# Side-chain replacements in an antibody against a transglycosylase SLT domain-containing protein

The target is a transglycosylase SLT domain-containing protein from Rhodospirillales.

Target sequence: MPAPLLACVLAAAIRYDIPPRVFPTIWEVERGANGVVHRNADGSSDLGLMQINTRWVSVISKITHMPAVQTAARLVSDGCFNVAASAVVLRTYLDETHGDLMQAIGDYHSHTHGLNEDYQKKILEQARRLFPTPPAQ

Starting antibody Fv, numbered sequentially along each chain: VH: QVQLVESGGGVVQPGRSLRLSCAASGFTITQALMHWVRQTTGKGLEWVAIILRVVDKKYYADSVKGRLTISRDNSKNTLYLQMNSLRVEDTALYYCARQQYLVTQGSVIDEIWGQGTMVTVSS VL: DIQMTQSPSTLSASVGDRVTITCRASQSVNKYLAWYQQKPGKAPNLLIYKASSLQSGVPSRFSGSGSGTEFTLTISSLQPDDFATYYCQQYNSGYTFGQGTRVEIK

Computed backbone of the complex, before any changes:
């Protein structure tokens, strides 16, 4: 995780009650960056640093009171805005999964059972590499 | 010092409307999941509705869909239940409840209830 | 939606007794089941979530078990404070309470 973004990560983690190590771990798995857009098979796209899916653009647009096109552009180019948006996404899945962190992380990538489980495995591998002590369960 | 205080209950005729309020103190209402739950002496507890904290998503029990609406006014730190087309079976004690999943504290559930406001629907 | 059925509806017990309450779901709720305690004139109080996880501040004499469609709340040695009504609640798909089990003094 780029050092200038650490303050944004910590602020988002505190704001939304997310373990701060989740953000750099997802970032390592997603391979996102400012300016990066990955197109998906279903016609959606994953935007910017944390690879926020375009399905969330309307939600972020409402929260921030910005037009949808402007919101998508900021998600692509603004790393701190993207981190804050990723925290909204993660908290929504945490609330829907009743606080199940690994399931919520899987849902961040896909609601498809097999893809969700594969993503969770990748997350655990990167977490062990980045943070050698086991994360709190 | 976290408190939830329900109000707005009363006696109403079938087909009429009523709005319940739940005033929150000691926390900001957008920081938690907010529920309405009702209770009758004969049927016990029945979940009514939830509003999620950040994205304002709302879910309802099938028995109340299209008639009851959960909402909040963030400037007044107050949760609402708008109750339309009331039926005798809507007679109940209505609770609001705050719920949080505290993931950084080991996935602890933090849950606070109000004391309820009574709604009686009778002809 | 998912129906939750508790048994028994009423249970008479003495202090020190082992009390068991069961809850059945009409379809699988995985482990997303909670148990609540309610005393007269008070709001419900969460005891157990995820079928078997004890809420903070709840005495260790309370335990929960089960998954899928069948769940059990056990009080290992009933205390005077435990005479109350107990509700299960599934939260896998929407939220549904059982009809309640009233635990009375014998």
């Amino acid at each position: 995780m780029p050092a200038p973004l650490l303050a944004c990560v910590l602020a988002a983690a505190i704001r939304y009650d997310i373990p701060p190590r989740v953000f750099p771990t997802i970032w390592e798995v997603e391979r996102g960056a400012n300016g990066v857009v990955h197109r998906n098979a279903d016609g959606s796209s994953d935007l910017g640093l944390m690879q926020i899916n375009t399905r969330w653009v309307s939600v972020i647009s409402k929260i921030t009171h910005m037009p949808a096109v402007q919101t998508a552009a900021r998600l692509v180019s603004d790393g701190c805005f993207n981190v804050a948006a990723s925290a909204v996404v993660l908290r929504t899945y945490l609330d829907e999964t009743h606080g199940d962190l690994m399931q919520a992380i899987g849902d961040y990538h896909s609601h498809t059972h097999g893809l969700n489980e594969d993503y969770q495995k990748k997350i655990l591998e990167q977490a062990r590499r980045l943070f050698p002590t086991p994360p709190a369960q | 010092q976290v408190q939830l205080v329900e109000s707005g209950g009363g006696v109403v005729q079938p087909g009429r409307s009523l709005r319940l309020s739940c005033a929150a103190s000691g926390f900001t209402i957008t920081q938690a999941l907010m529920h309405w739950v009702r209770q009758t002496t004969g049927k016990g507890l029945e979940w009514v509705a939830i509003i999620l904290r950040v994205v304002d998503k709302k879910y309802y029990a099938d028995s109340v869909k299209g008639r009851l609406t959960i909402s909040r006014d963030n400037s007044k730190n107050t949760l609402y239940l708008q109750m339309n087309s009331l039926r005798v079976e809507d007679t109940a004690l209505y609770y609001c409840a705050r719920q949080q999943y505290l993931v950084t504290q080991g996935s602890v559930i933090d849950e606070i209830w109000g004391q309820g406001t009574m709604v009686t629907v009778s002809s | 939606d998912i129906q939750m059925t508790q048994s028994p509806s009423t249970l008479s017990a003495s202090v020190g007794d082992r009390v068991t309450i069961t809850c059945r779901a009409s379809q699988s709720v995985n482990k997303y089941l909670a148990w609540y305690q309610q005393k007269p004139g008070k709001a419900p109080n969460l005891l157990i979530y995820k079928a078997s996880s004890l809420q903070s501040g709840v005495p260790s004499r309370f335990s929960g078990s089960g998954s899928g469609t069948e769940f059990t709340l056990t009080i290992s040695s009933l205390q005077p404070d435990d005479f109350a009504t107990y509700y299960c609640q599934q939260y896998n798909s929407g939220y549904t309470f059982g009809q309640g089990t009233r635990v009375e003094i014998k």

All structures and effects on binding described here are computed predictions, untested by experiment.

## Variant 1: heavy-chain L52->F, R53->Y, K57->A, T104->S

In the starting design, our first baseline, heavy-chain R53 and K57 form salt bridges with target D95 and E96, respectively. Heavy-chain L52 grazes target T92 and E96, while T104 hydrogen-bonds to target D17.

The variant ranks far worse and is dropped. It has no reliable modelled pose, so its contacts are unknown. Removing positive charges beside the target's acidic pair may hurt, but no single replacement can be blamed.

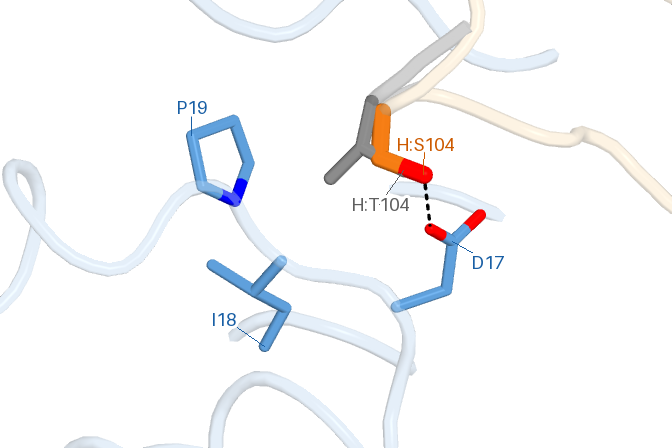
Heavy-chain T104->S beside target D17, I18 and P19, with the old side chain gray, the new one orange and target residues blue. Here and below, any dashes link polar atoms that lie close in one sampled model; the text goes by what most predictions agree on, which may be fewer bonds.

## Variant 2: heavy-chain L33->Q, L52->I, T104->I; light-chain Y95->M

Heavy-chain L33 rests against target D95, L52 skims target T92 and E96, and T104 lies along the target's D17–P19 loop. Light-chain Y95 contacts target H98.

This set also ranks far worse, with no dependable pose. Isoleucine lacks threonine's hydroxyl, so losing a hydrogen bond to target D17 is one possible cost.

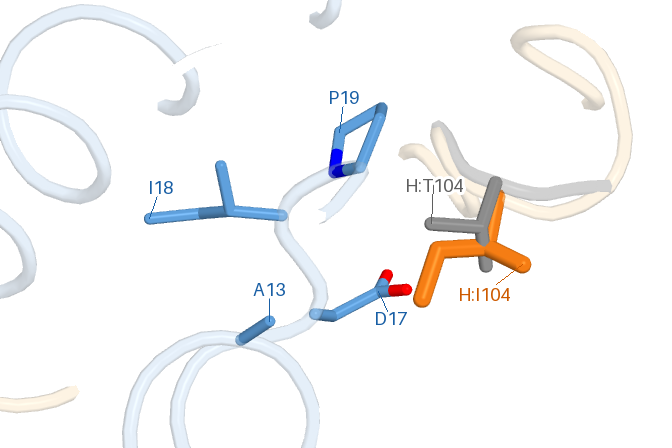
Heavy-chain T104->I near target A13, D17, I18 and P19.

## Variant 3: heavy-chain V55->L, Y101->K, L102->E; light-chain Y91->A

Heavy-chain Y101 and light-chain Y91 both press against target H98 and hydrogen-bond to it. Heavy-chain V55 meets target V59, and L102 brushes target D17.

The result ranks far worse, and its placement is uncertain. Stripping aromatic rings from around target H98 may leave that histidine poorly supported.

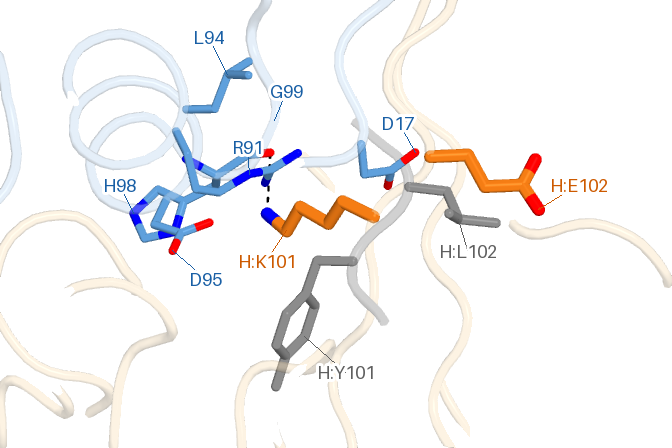
Heavy-chain Y101->K and L102->E near target D17, R91 and H98.

## Variant 4: heavy-chain V54->Y

Heavy-chain V54, in CDR-H2, sits against target Y16 and V88.

Tyrosine ranks better and joins the baseline. It keeps the contact with target Y16 and trades V88 for R91. A broad ring probably suits this site because it can lie against both an aromatic neighbor and an arginine.

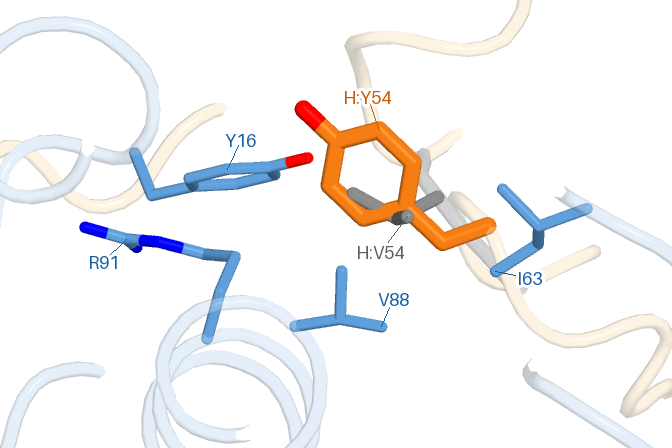
Heavy-chain V54->Y among target Y16, I63, V88 and R91.

## Variant 5: heavy-chain R53->E, Y54->Q, K57->H, Y101->N

Heavy-chain R53 and K57 pair with target D95 and E96. The rings of heavy-chain Y54 and Y101 lean on target Y16 and H98, respectively.

The combination ranks far worse and yields no trustworthy pose. Glutamate could repel target D95, although that effect cannot be separated from the loss of the rings and the lysine.

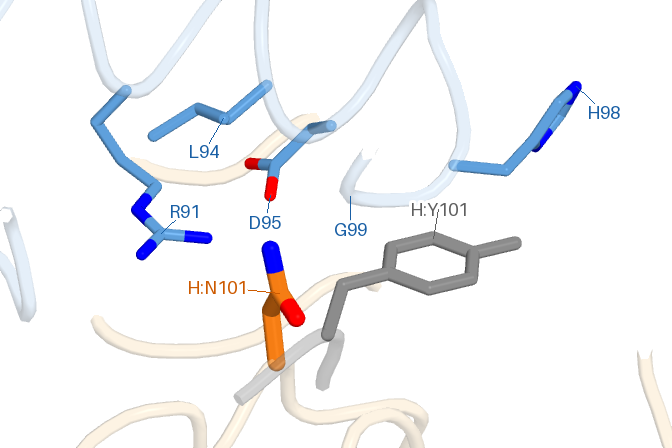
Heavy-chain Y101->N, overlaid on the baseline pose, near target R91, H98 and G99.

## Variant 6: heavy-chain T30->R

Heavy-chain T30, in CDR-H1, makes no consistent contact with the target.

Arginine ranks about the same, so threonine stays. The longer side chain just reaches target I63, probably too lightly to matter. Elsewhere, heavy-chain T104 gains a backbone hydrogen bond to target D17, while heavy-chain V103 loses contact with target L101.

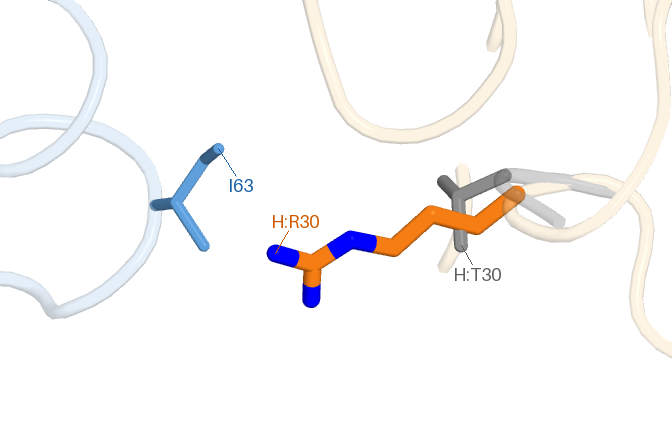
Heavy-chain T30->R beside target I63.

## Variant 7: heavy-chain L33->F, Y54->S, Y101->F, L102->F

On the heavy chain, L33 contacts target D95, Y54 meets target Y16 and R91, Y101 hydrogen-bonds to target H98, and L102 grazes target D17.

Together the replacements rank far worse, leaving the pose unresolved. Serine gives up the ring that helped in variant 4, which may explain part of the drop.

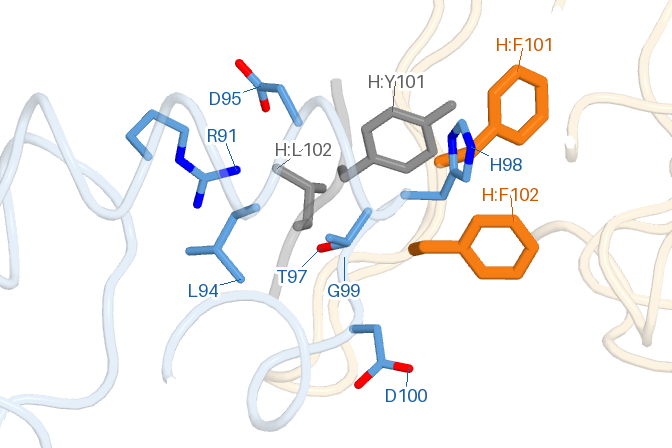
Heavy-chain Y101->F and L102->F, overlaid on the baseline pose, near target R91, D95 and H98.

## Variant 8: heavy-chain K57->I, Q105->S, I109->T; light-chain Y91->F

Heavy-chain K57 forms a salt bridge with target E96, whereas heavy-chain Q105 and I109 have no lasting target contacts. Light-chain Y91 lies against target H98 and hydrogen-bonds to it through its backbone.

This variant ranks better, and all four replacements enter the baseline. Heavy-chain I57 now nestles against target W56 and V59, a hydrophobic patch suited to isoleucine. Light-chain F91 keeps the tyrosine's contacts, which need no hydroxyl.

The surrounding interface changes too. Heavy-chain D56 gains a salt bridge with target K62, and light-chain K50 meets target H98 and hydrogen-bonds to its backbone. Heavy-chain Y101 loses its hydrogen bonds to target R91 and H98, as does heavy-chain V103 to target D17. The gains seem to outweigh these losses, though no replacement can be credited alone.

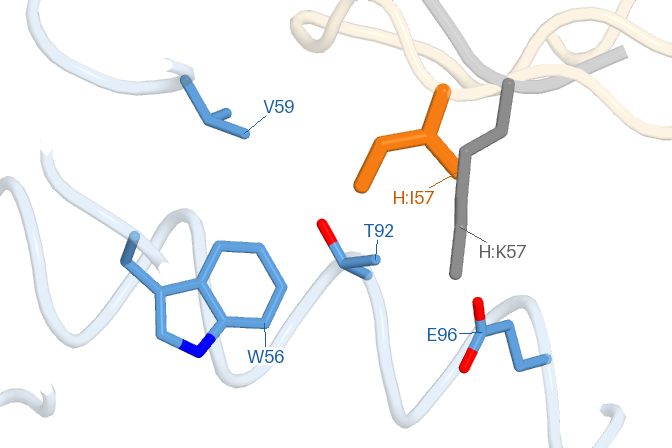
Heavy-chain K57->I among target W56, V59, T92 and E96.

## Variant 9: heavy-chain R53->F, Y54->F, D56->T; light-chain Y32->L

Heavy-chain R53 and D56 pair with target D95 and K62. Heavy-chain Y54 touches target Y16 and R91, and light-chain Y32 flanks target H98.

The design ranks far worse and cannot be placed reliably. Neither phenylalanine nor threonine can form a salt bridge, so lost charge pairing is a plausible contributor.

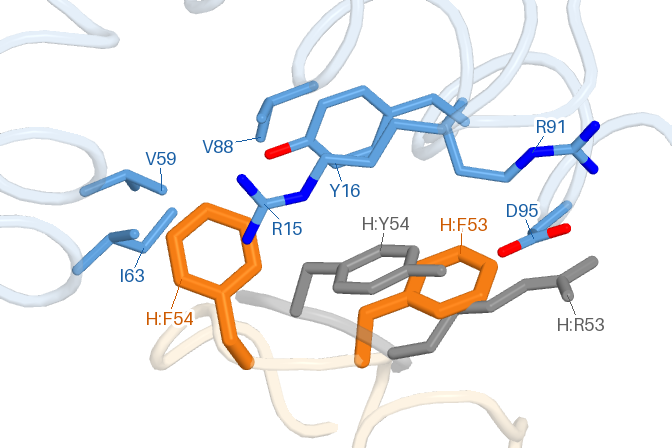
Heavy-chain R53->F and Y54->F, overlaid on the baseline pose, near target Y16, R91 and D95.

## Variant 10: heavy-chain R53->L, D56->E, Y101->G, V103->I

Heavy-chain R53 and D56 bridge to target D95 and K62. In CDR-H3, Y101 no longer holds a stable target contact, and V103 only brushes target D17.

Again the variant ranks far worse, without a convincing pose. Leucine cannot pair with target D95, and glycine may make CDR-H3 too flexible.

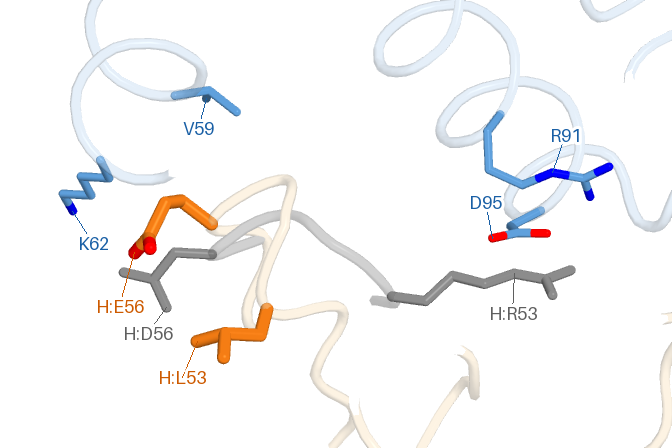
Heavy-chain R53->L and D56->E, overlaid on the baseline pose, near target K62, R91 and D95.

## Variant 11: heavy-chain L52->G, Y101->R; light-chain F91->L, Y95->R

Heavy-chain L52 now rests on target E96, while heavy-chain Y101 remains disengaged. Light-chain F91 and Y95 both border target H98.

These replacements rank far worse, and no clear binding arrangement emerges. Possible causes include the gap left by glycine and the removal of rings beside target H98.

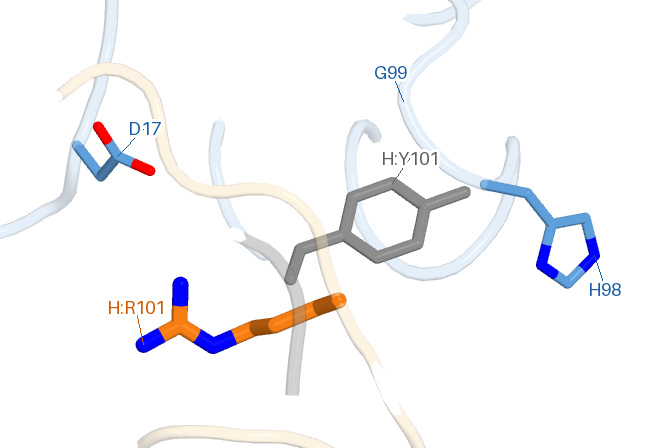
Heavy-chain Y101->R, overlaid on the baseline pose, near target D17, H98 and G99.

## Variant 12: heavy-chain L52->F, Q99->E, Y101->S, V103->T

Heavy-chain L52 contacts target E96. In CDR-H3, Q99 and Y101 lack persistent target contacts, and V103 skims target D17.

The set ranks better and becomes the baseline. Heavy-chain F52 spreads across target T92, D95 and E96. In CDR-H3, E99 grazes target H98, S101 and T103 add no contacts, and T104 gains packing against target P19. Heavy-chain R53 loses its packing against target D95 but keeps the salt bridge.

Wider coverage of the target helix by phenylalanine is a plausible reason, though it is not isolated. The same replacement appeared in variant 1, so a poorly ranked group does not rule out each of its members.

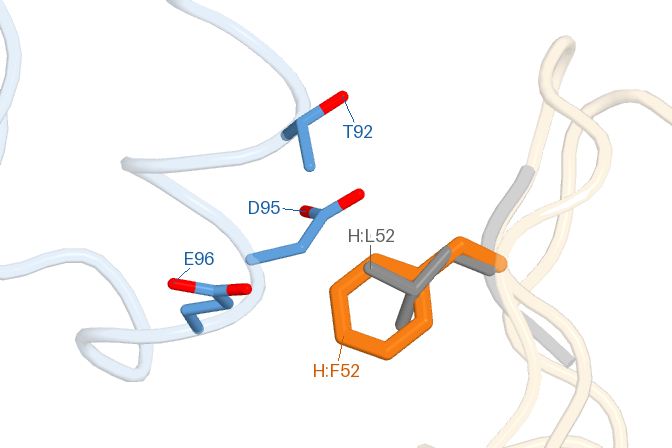
Heavy-chain L52->F beside target T92, D95 and E96.

## Variant 13: heavy-chain Q100->P

Heavy-chain Q100 lies in CDR-H3 with no regular partner on the target.

Proline ranks far worse and is discarded. It makes no stable target contact either, yet CDR-H2 changes: V55 leaves target V59, D56 loses its bridge to target K62, and I57 swaps target W56 for T92. Heavy-chain R53 gains a backbone hydrogen bond to target D95. Proline's restricted backbone may reshape CDR-H3 and shift how the whole antibody sits.

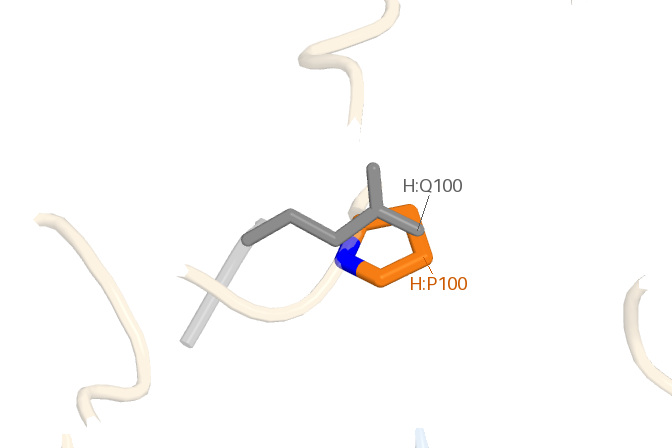
Heavy-chain Q100->P, with no target residue close enough to draw.

## Variant 14: light-chain G94->L

Light-chain G94, in CDR-L3, has no sustained contact with the target.

Leucine ranks about level with the baseline and is not kept. It does not engage the target either, which probably explains the lack of change.

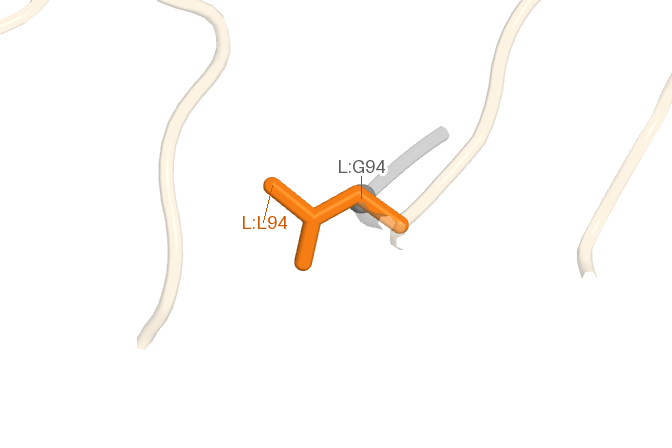
Light-chain G94->L, with no target residue near enough to show.

## Variant 15: heavy-chain Y54->H

Heavy-chain Y54 lies against target Y16 and R91.

Histidine ranks worse, so tyrosine stays. The smaller ring retains target Y16 but loses R91, while heavy-chain V55 picks up target I63. Together with variant 4, this suggests that position 54 benefits from spanning target Y16 and R91.

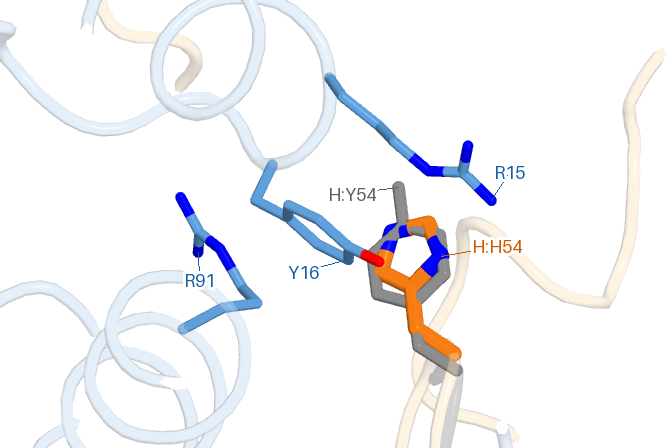
Heavy-chain Y54->H beside target R15, Y16 and R91.

## The resulting design

Variant 12 is the best overall, ranking far better than the start with a confidently predicted interface. It carries heavy-chain L52->F, V54->Y, K57->I, Q99->E, Y101->S, V103->T, Q105->S and I109->T, plus light-chain Y91->F.

Final sequence: VH: QVQLVESGGGVVQPGRSLRLSCAASGFTITQALMHWVRQTTGKGLEWVAIIFRYVDIKYYADSVKGRLTISRDNSKNTLYLQMNSLRVEDTALYYCAREQSLTTSGSVTDEIWGQGTMVTVSS VL: DIQMTQSPSTLSASVGDRVTITCRASQSVNKYLAWYQQKPGKAPNLLIYKASSLQSGVPSRFSGSGSGTEFTLTISSLQPDDFATYYCQQFNSGYTFGQGTRVEIK

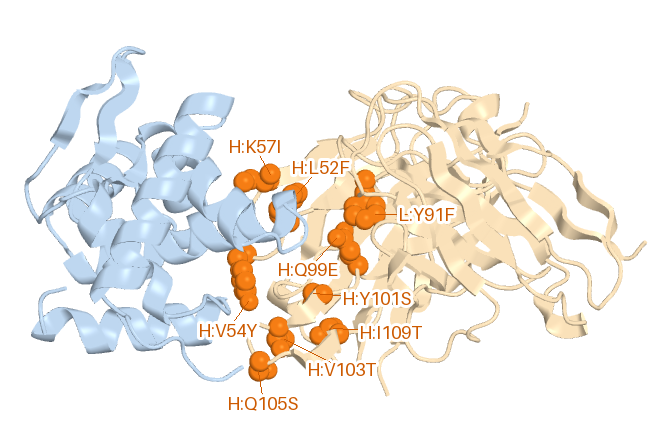
The final complex, with the target pale blue, the antibody pale orange and side chains that differ from the start as orange spheres.

## What this target wants from a binder

The predictions favor a CDR-H2 that covers the target's helices with aromatic and hydrophobic side chains. The clearest case is tyrosine at heavy-chain 54, spanning target Y16 and R91, where valine and histidine both rank worse. Heavy-chain F52 over target T92, D95 and E96, and heavy-chain I57 against target W56 and V59, are supported only as parts of groups.

The favored design also supplies polar partners: heavy-chain R53 for target D95, D56 for target K62, Y59 for target E96, and T104 for target D17. Light-chain Y32, K50 and F91 surround target H98.

The predictions argue against proline at heavy-chain 100, even though that position does not engage the target. They also caution against replacing heavy-chain R53 or T104, or removing the light-chain rings beside target H98. Every such variant ranks far worse, although each carries other replacements too.